# Fitting a nanobody to a ribonuclease P protein

How does a binder hold on to a surface that is oily in one place and positively charged right beside it? This site on the ribonuclease P protein component combines an exposed strand, a hydrophobic patch and a helix bearing arginines. Covering it means displacing water from polar and nonpolar groups alike.

Target sequence: MPQRADFLRLQASGRKQVTPGFILQVAARPSDIPAGRQPRVGFTVTKKIGNAVIRNRVRRRLRSLAREILVPSARIDLDYVLIGRHDAVRRDYASMADDLRRALHRLKVQEPAGAT

Starting nanobody: QVQLQESGGGLVQPGGSLRLSCTASESIMLEYYIGWYRQISGKERELVARIRPDGGSTDYSDSVKGRFTITRDNTKNTVYLQMNSLKRGDTAVYYCNAIDDSPDGFILIWGQGTQVTVSS

This is the structural model for those sequences.
């Protein structure tokens, strides 16, 4: 579980993008965690989204999305959180993937393509 | 401290085979999804193969299905990627990756990478 201090730090950063299915928040990784190797990705789905079945479905969809889109490009100096919104229950997965790619690009928080 | 140690990369001709190894701690082997990503020069990293901590489920990218096999040996704390029928397009740096997948989020651990070059 992400620590409460992690949530507060991410909320305070001001680096966020809102999409129909989720909110992406990003913050610098605390200096006491090795910056080179372990980005963290968190998922938050509040009770206002729905009952436990709905929340678990949203979590599963956000996890799949993060594994496909975020993990390959995540910067090692950043922490990321996806905050679920109700549209994540049924929104087309390809559309959510495009939303996440655009959010990452707009915030400039993805690892650049490999150099030759 | 190195948390994931890759080995087995090298130069191979098209049609050849290589086996990559990724050695991790017992706790990583028991709790994390472990897999391989690759980064082709000038491109973003992409998933190659992934295996669950329980060993019951594997995922492969479409570009490697039928040619690559991921396996695990818990007694050696090692995950293997057997790469057969290699093509020039498989040339990349291959990274071992571990994901701690909990309900509230996950931690990503990356290895240092091992070069695979397919060239005649």
């Amino acid at each position: 579980m992400p620590q409460r201090a992690d949530f507060l730090r991410l909320q305070a950063s001001g680096r966020k993008q809102v999409t129909p299915g989720f909110i992406l928040q990003v913050a610098a990784r605390p200096s006491d965690i090795p910056a080179g190797r372990q980005p963290r990705v968190g998922f938050t789905v509040t009770k206002k989204i729905g009952n436990a079945v709905i929340r678990n479905r949203v979590r599963r969809r956000l996890r799949s999305l993060a594994r496909e889109i975020l993990v390959p490009s995540a910067r090692i100096d950043l922490d990321y959180v996806l905050i679920g919104r109700h549209d994540a229950v049924r929104r087309d997965y390809a559309s959510m993937a495009d939303d996440l790619r655009r959010a990452l690009h707009r915030l400039k928080v993805q690892e650049p393509a490999g150099a030759t | 401290q190195v948390q994931l140690q890759e080995s087995g990369g090298g130069l191979v001709q098209p049609g050849g085979s290589l086996r990559l190894s990724c050695t991790a701690s017992e706790s990583i082997m028991l709790e994390y999804y472990i897999g391989w990503y690759r980064q082709i020069s000038g491109k973003e990293r992409e998933l190659v193969a992934r295996i669950r901590p329980d060993g019951g489920s594997t995922d492969y990218s479409d570009s490697v299905k039928g040619r690559f096999t991921i396996t695990r040996d818990n007694t050696k704390n090692t995950v293997y990627l057997q790469m057969n029928s290699l093509k020039r397009g498989d040339t990349a740096v291959y990274y071992c990756n571990a994901i701690d997948d909990s309900p509230d989020g996950f931690i990503l651990i990356w290895g240092q990478g091992t070069q695979v070059t397919v060239s005649s």

All structures and effects here came from computational prediction, and real binding may differ. Numbering runs sequentially along each chain, without an antibody scheme.

In the starting model, the nanobody's CDR3 loop made backbone hydrogen bonds from D104, F106 and L108 to target F43, V41 and P39, respectively, while its D101 paired with target R63 and R67. Each trial mutated the parent sequence, meaning the best nanobody so far.

## Trial 1: D to N at position 104, I to S at position 109

Predicted binding after these mutations was sharply reduced. Besides its backbone bond, D104 had rested against target M1 and P2, while I109 grazed target R37. The variant could not be placed reliably, leaving it unclear whether the lost charge or the lost hydrophobic bulk mattered more.

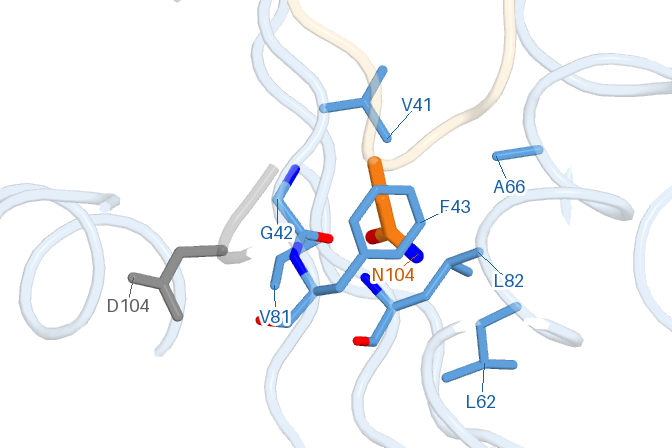
D to N at position 104, overlaid on the parent pose, with the old side chain gray, the new one orange and target residues including V41, G42 and F43 blue. The close-ups each come from a single predicted structure, whose polar contacts are dashed; the text counts only contacts that most of the models share.

## Trial 2: D to V at position 101, F to L at position 106

This pair hindered binding in the model. Valine could not form D101's salt bridges, and leucine offered less surface than F106, which had nestled among target V41, F43, R63, A66 and V71. Either loss was a plausible cause, but no dependable complex emerged.

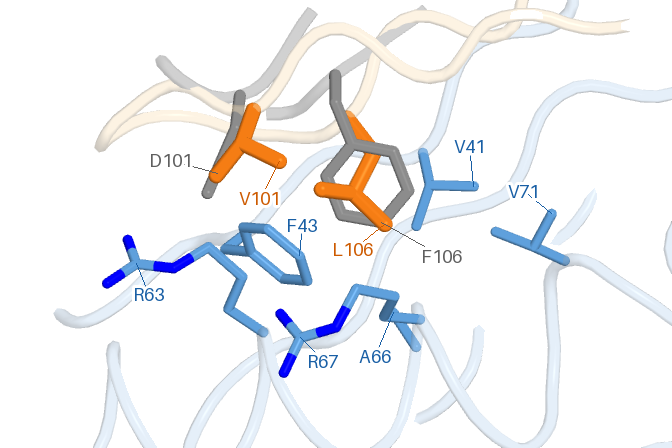
D to V at position 101 and F to L at position 106, with target F43, R63 and R67.

## Trial 3: I to D at position 107, L to I at position 108

With D107 and I108 in the sequence, expected affinity was lower. I107 had leaned on target Q38 and R40, and L108 on target P39 and V71. An acid near an arginine might look attractive, but the variant's placement was too uncertain to show any pairing.

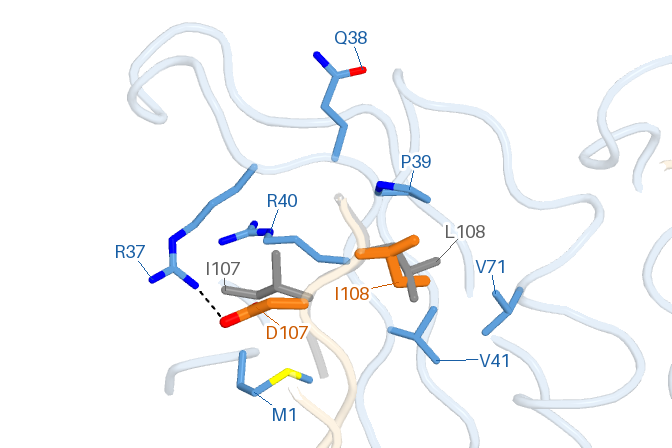
I to D at position 107 and L to I at position 108, with target Q38, P39, R40 and V71.

## Trial 4: R to V at position 50, L to I at position 108

Computed binding after these mutations fell steeply. R50, in CDR2, had sat near the like charge of target R67, so removing it might have eased repulsion. Without a trustworthy pose, the contacts did not explain the loss.

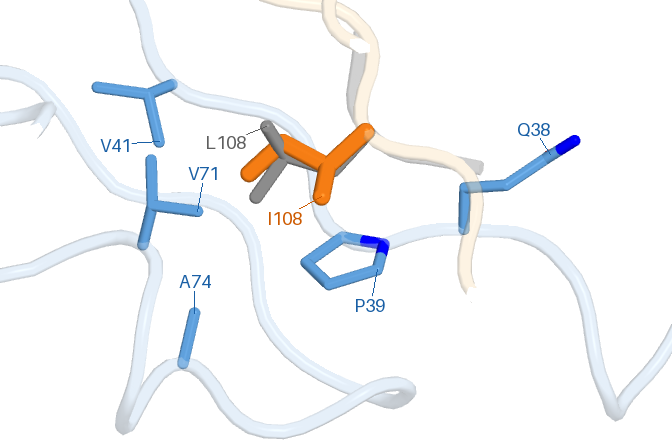
L to I at position 108, with target P39, V41 and V71.

## Trial 5: D to E at position 104

This mutation was predicted to be roughly binding-neutral. E104 only brushed the target, giving up aspartate's packing on target M1 and P2 and its backbone bond to target F43. Those contacts were apparently dispensable, and the parent sequence stayed as it was.

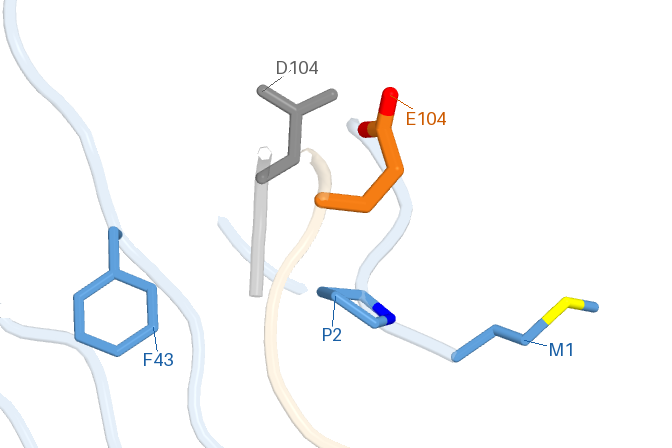
D to E at position 104, with target M1, P2 and F43.

## Trial 6: G to S at position 105, F to W at position 106

Once S105 and W106 were in place, modelled affinity was about the same. Tryptophan kept phenylalanine's contacts and reached target R67, serine hydrogen-bonded to the backbone of target M1, and binder D104 gained a salt bridge with target R59. The patch seemed to accept a larger ring, but neither mutation was kept.

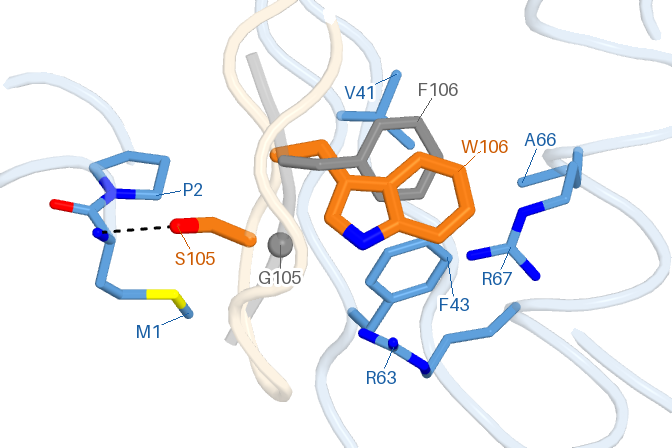
G to S at position 105 and F to W at position 106, with target M1, F43 and R67.

## Trial 7: D to E at position 101

Predicted binding after this mutation improved. E101 retained the salt bridges to target R63 and R67, although binder P103 lost its backbone bond to that same R63. Glutamate's extra methylene may have let the charges meet with less strain. This variant became the parent sequence.

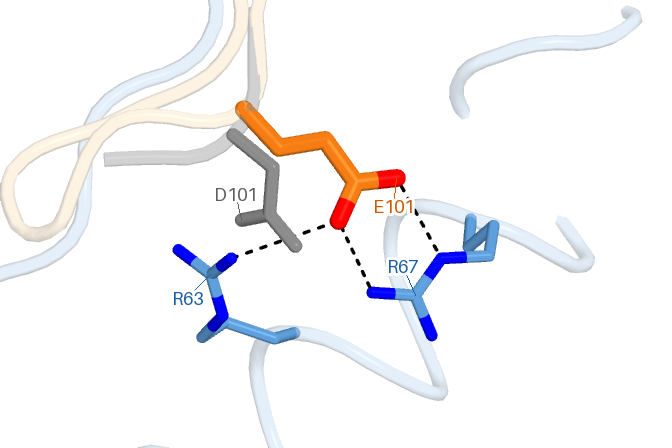
D to E at position 101, with target R63 and R67.

## Trial 8: E to Y at position 101

Tyrosine here severely hindered computed binding. The salt bridges to target R63 and R67 could no longer form, and the model found no convincing arrangement. Aromatic rings can stack on arginine, but this spot appeared to prefer an acid.

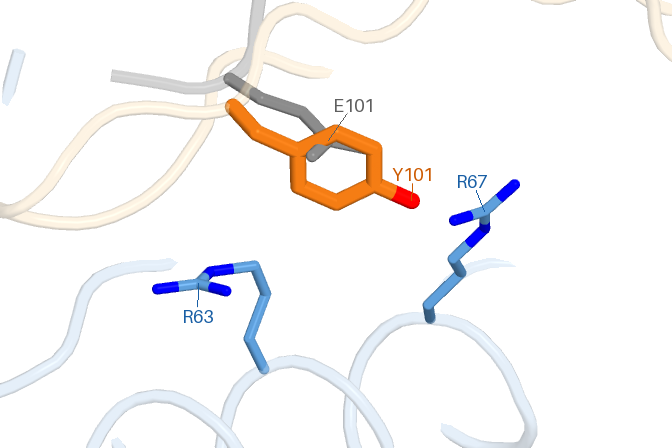
E to Y at position 101, with target R63 and R67.

## Trial 9: P to K at position 103, I to L at position 107

With K103 and L107 in the sequence, expected affinity was higher. L107 settled against target Q38, whereas I107 in the parent sequence had only skimmed target P39. K103, like proline, made little contact.

Binder Y33 and E101 gained packing against target R67, and binder R50's unfavorable approach to it disappeared, as did binder D104's backbone bond. A looser loop or a better-fitting leucine could have been responsible. Both mutations were carried forward.

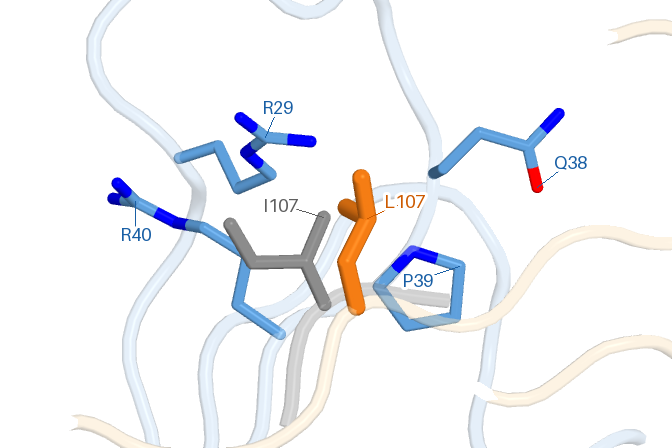
I to L at position 107, with target Q38, P39 and R40.

## Trial 10: D to Y at position 104

Modelled binding after this mutation was essentially unchanged. Where aspartate had hardly engaged, tyrosine lay against target R4 and restored the backbone bond to target F43. Position 104 again looked tolerant, and the mutation was not retained.

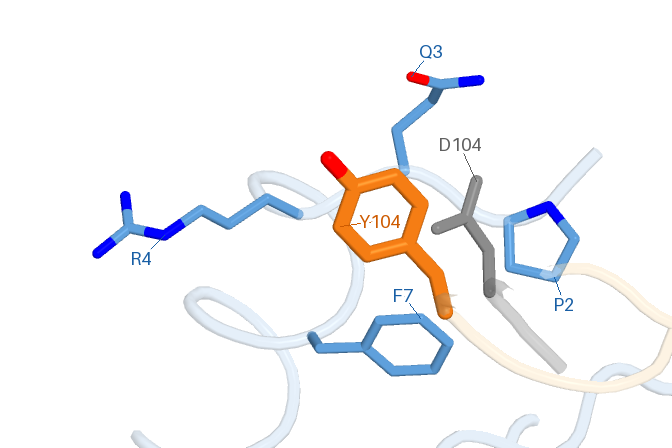
D to Y at position 104, with target P2, Q3, R4 and F7.

## Trial 11: R to K at position 50, I to Q at position 109

Together, these mutations were predicted to hinder binding greatly. R50 had made only glancing contact with target R67, as had I109 with target Q38. The variant had no reliable pose, and such faint contacts did not explain so large a drop.

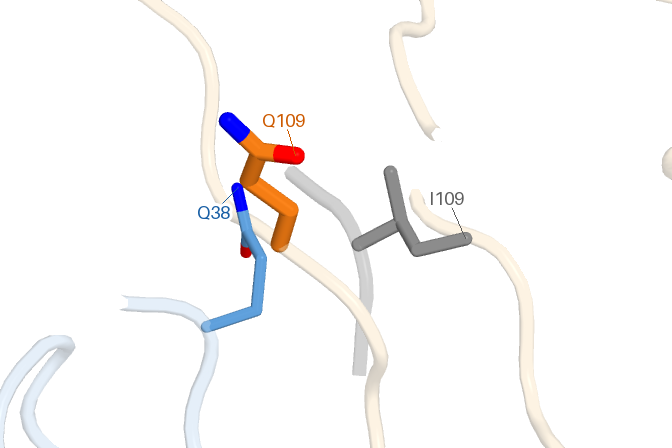
I to Q at position 109, overlaid on the parent pose beside target Q38.

## Trial 12: Y to H at position 33, L to M at position 107

Once H33 and M107 were present, computed affinity was lower. Histidine, in CDR1, lost tyrosine's contact with target R67, and methionine lost leucine's hold on target Q38. New framework contacts with target G114 apparently did not compensate.

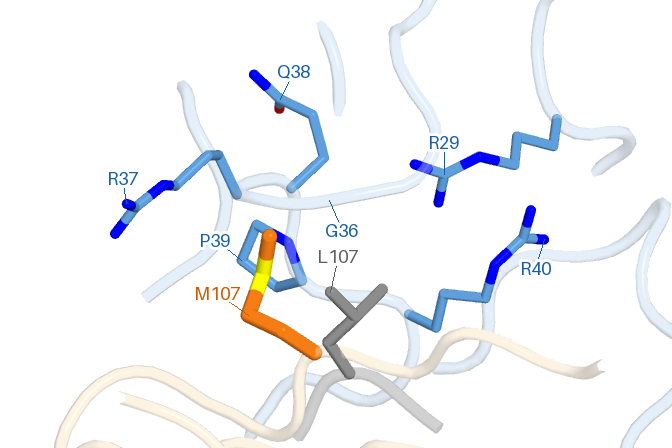
L to M at position 107, with target Q38, P39 and R40.

## Trial 13: F to E at position 106

Predicted binding after this mutation was far weaker. Phenylalanine had covered the hydrophobic patch of target V41, F43, A66 and V71, and the glutamate variant could not be positioned with confidence. Burying a charge there probably cost too much in lost hydration.

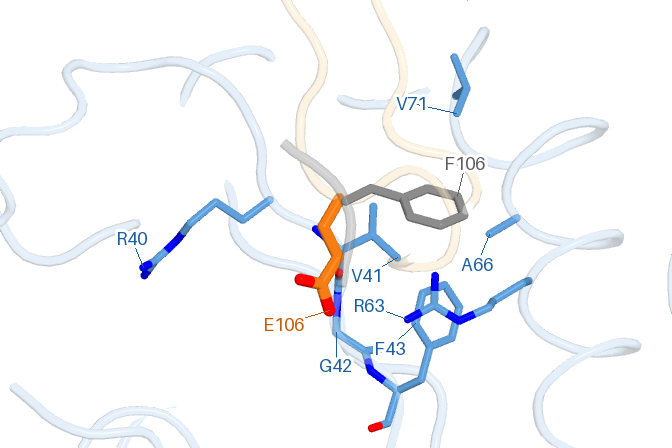
F to E at position 106, overlaid on the parent pose among target V41, F43, A66 and V71.

## Trial 14: F to L at position 106

On its own, this mutation strongly hindered modelled binding. Leucine kept the backbone bond and still touched target V41, F43 and A66, but no longer reached target R63, R67 or V71. Being hydrophobic seemed insufficient without the breadth of an aromatic ring.

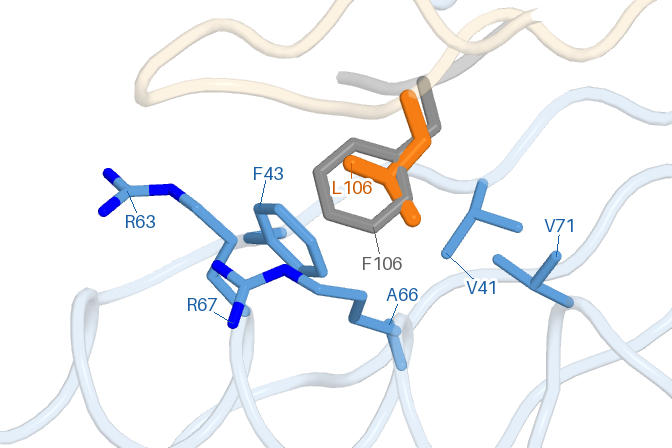
F to L at position 106, with target V41, F43, R63, A66, R67 and V71.

## Trial 15: D to E at position 104, L to I at position 108

With E104 and I108 in the sequence, expected affinity was higher. E104 stayed at the fringe, and I108 preserved leucine's backbone bond and its packing on target P39 and V71. Binder R50 replaced E101 in packing against target R67, and binder Q39 met target G114.

These modest shifts did not clearly explain the gain. E104 had earlier been neutral and I108 had appeared in losing pairs, so context probably mattered. Both joined the parent sequence.

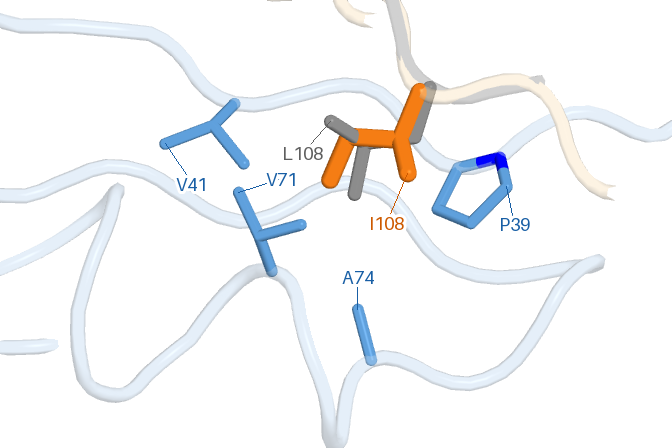
L to I at position 108, with target P39, V41, V71 and A74.

## Trial 16: E to V at position 101, G to D at position 105

Computed binding after these mutations was reduced. V101 traded the salt bridges for a backbone bond to target R63. D105 pressed on target V41 and G42, where glycine had made little contact, and binder F106 lost its packing on that valine. Either the missing salt bridges or crowding beside the ring could account for the decline.

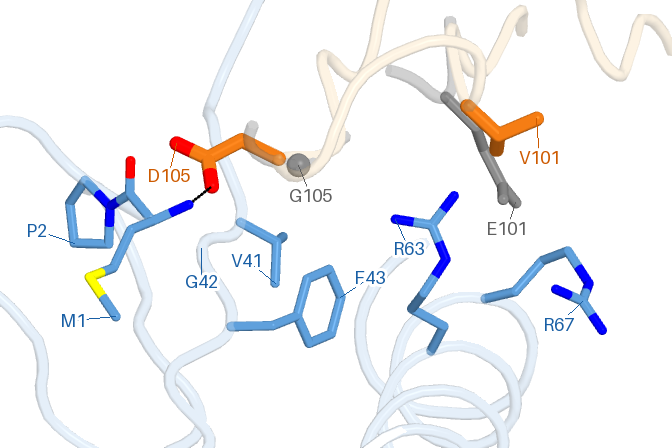
E to V at position 101 and G to D at position 105, with target V41, G42, R63 and R67.

## Trial 17: S to D at position 102, I to F at position 108

This pair was predicted to hinder binding severely. D102 kept serine's backbone bond to target R63. F108 spread over target R40, V41, V71 and A74 but lost the backbone bond to target P39, and binder V2, Y33 and Q39 also lost contacts. The ring may have pushed the loop out of place, though the new acid could have contributed.

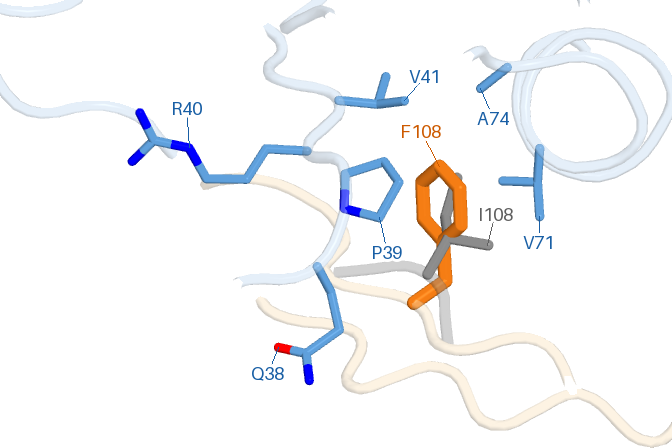
I to F at position 108, with target P39, R40, V41, V71 and A74.

## The resulting nanobody

The best design came from trial 15, with predicted binding far better than the start. It carried D to E at positions 101 and 104, P to K at position 103, I to L at position 107 and L to I at position 108.

Final sequence: QVQLQESGGGLVQPGGSLRLSCTASESIMLEYYIGWYRQISGKERELVARIRPDGGSTDYSDSVKGRFTITRDNTKNTVYLQMNSLKRGDTAVYYCNAIDESKEGFLIIWGQGTQVTVSS

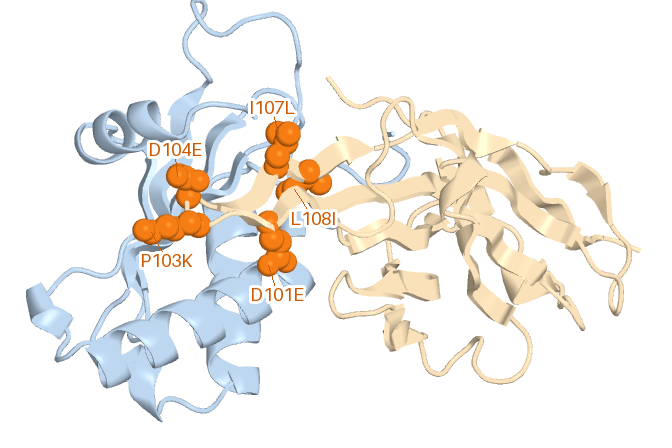
The whole final complex, with the target pale blue, the binder pale orange and side chains that differ from the start as orange spheres.

## What this target wants

The predictions favored an interface carried by binder positions 101, 106 and 108. They preferred an acid at 101, ideally glutamate, to pair with target R63 and R67. At 106 they favored a broad aromatic ring spanning strand and helix, and at 108 a branched aliphatic residue against target P39 and V71. Backbone bonds from 106 and 108 aligned the loop, with supporting contacts from binder Y33, L107 and the framework. Position 104 accepted varied side chains.

The predictions argued against removing the acid at 101 and against shrinking or charging the side chain at 106. Paired mutations also suggested caution with a bulky ring at 108 and with replacing binder Y33, R50 or I109. Added contacts at the rim were a poor guide, and the computed gains came from mostly conservative mutations that left the central interactions intact.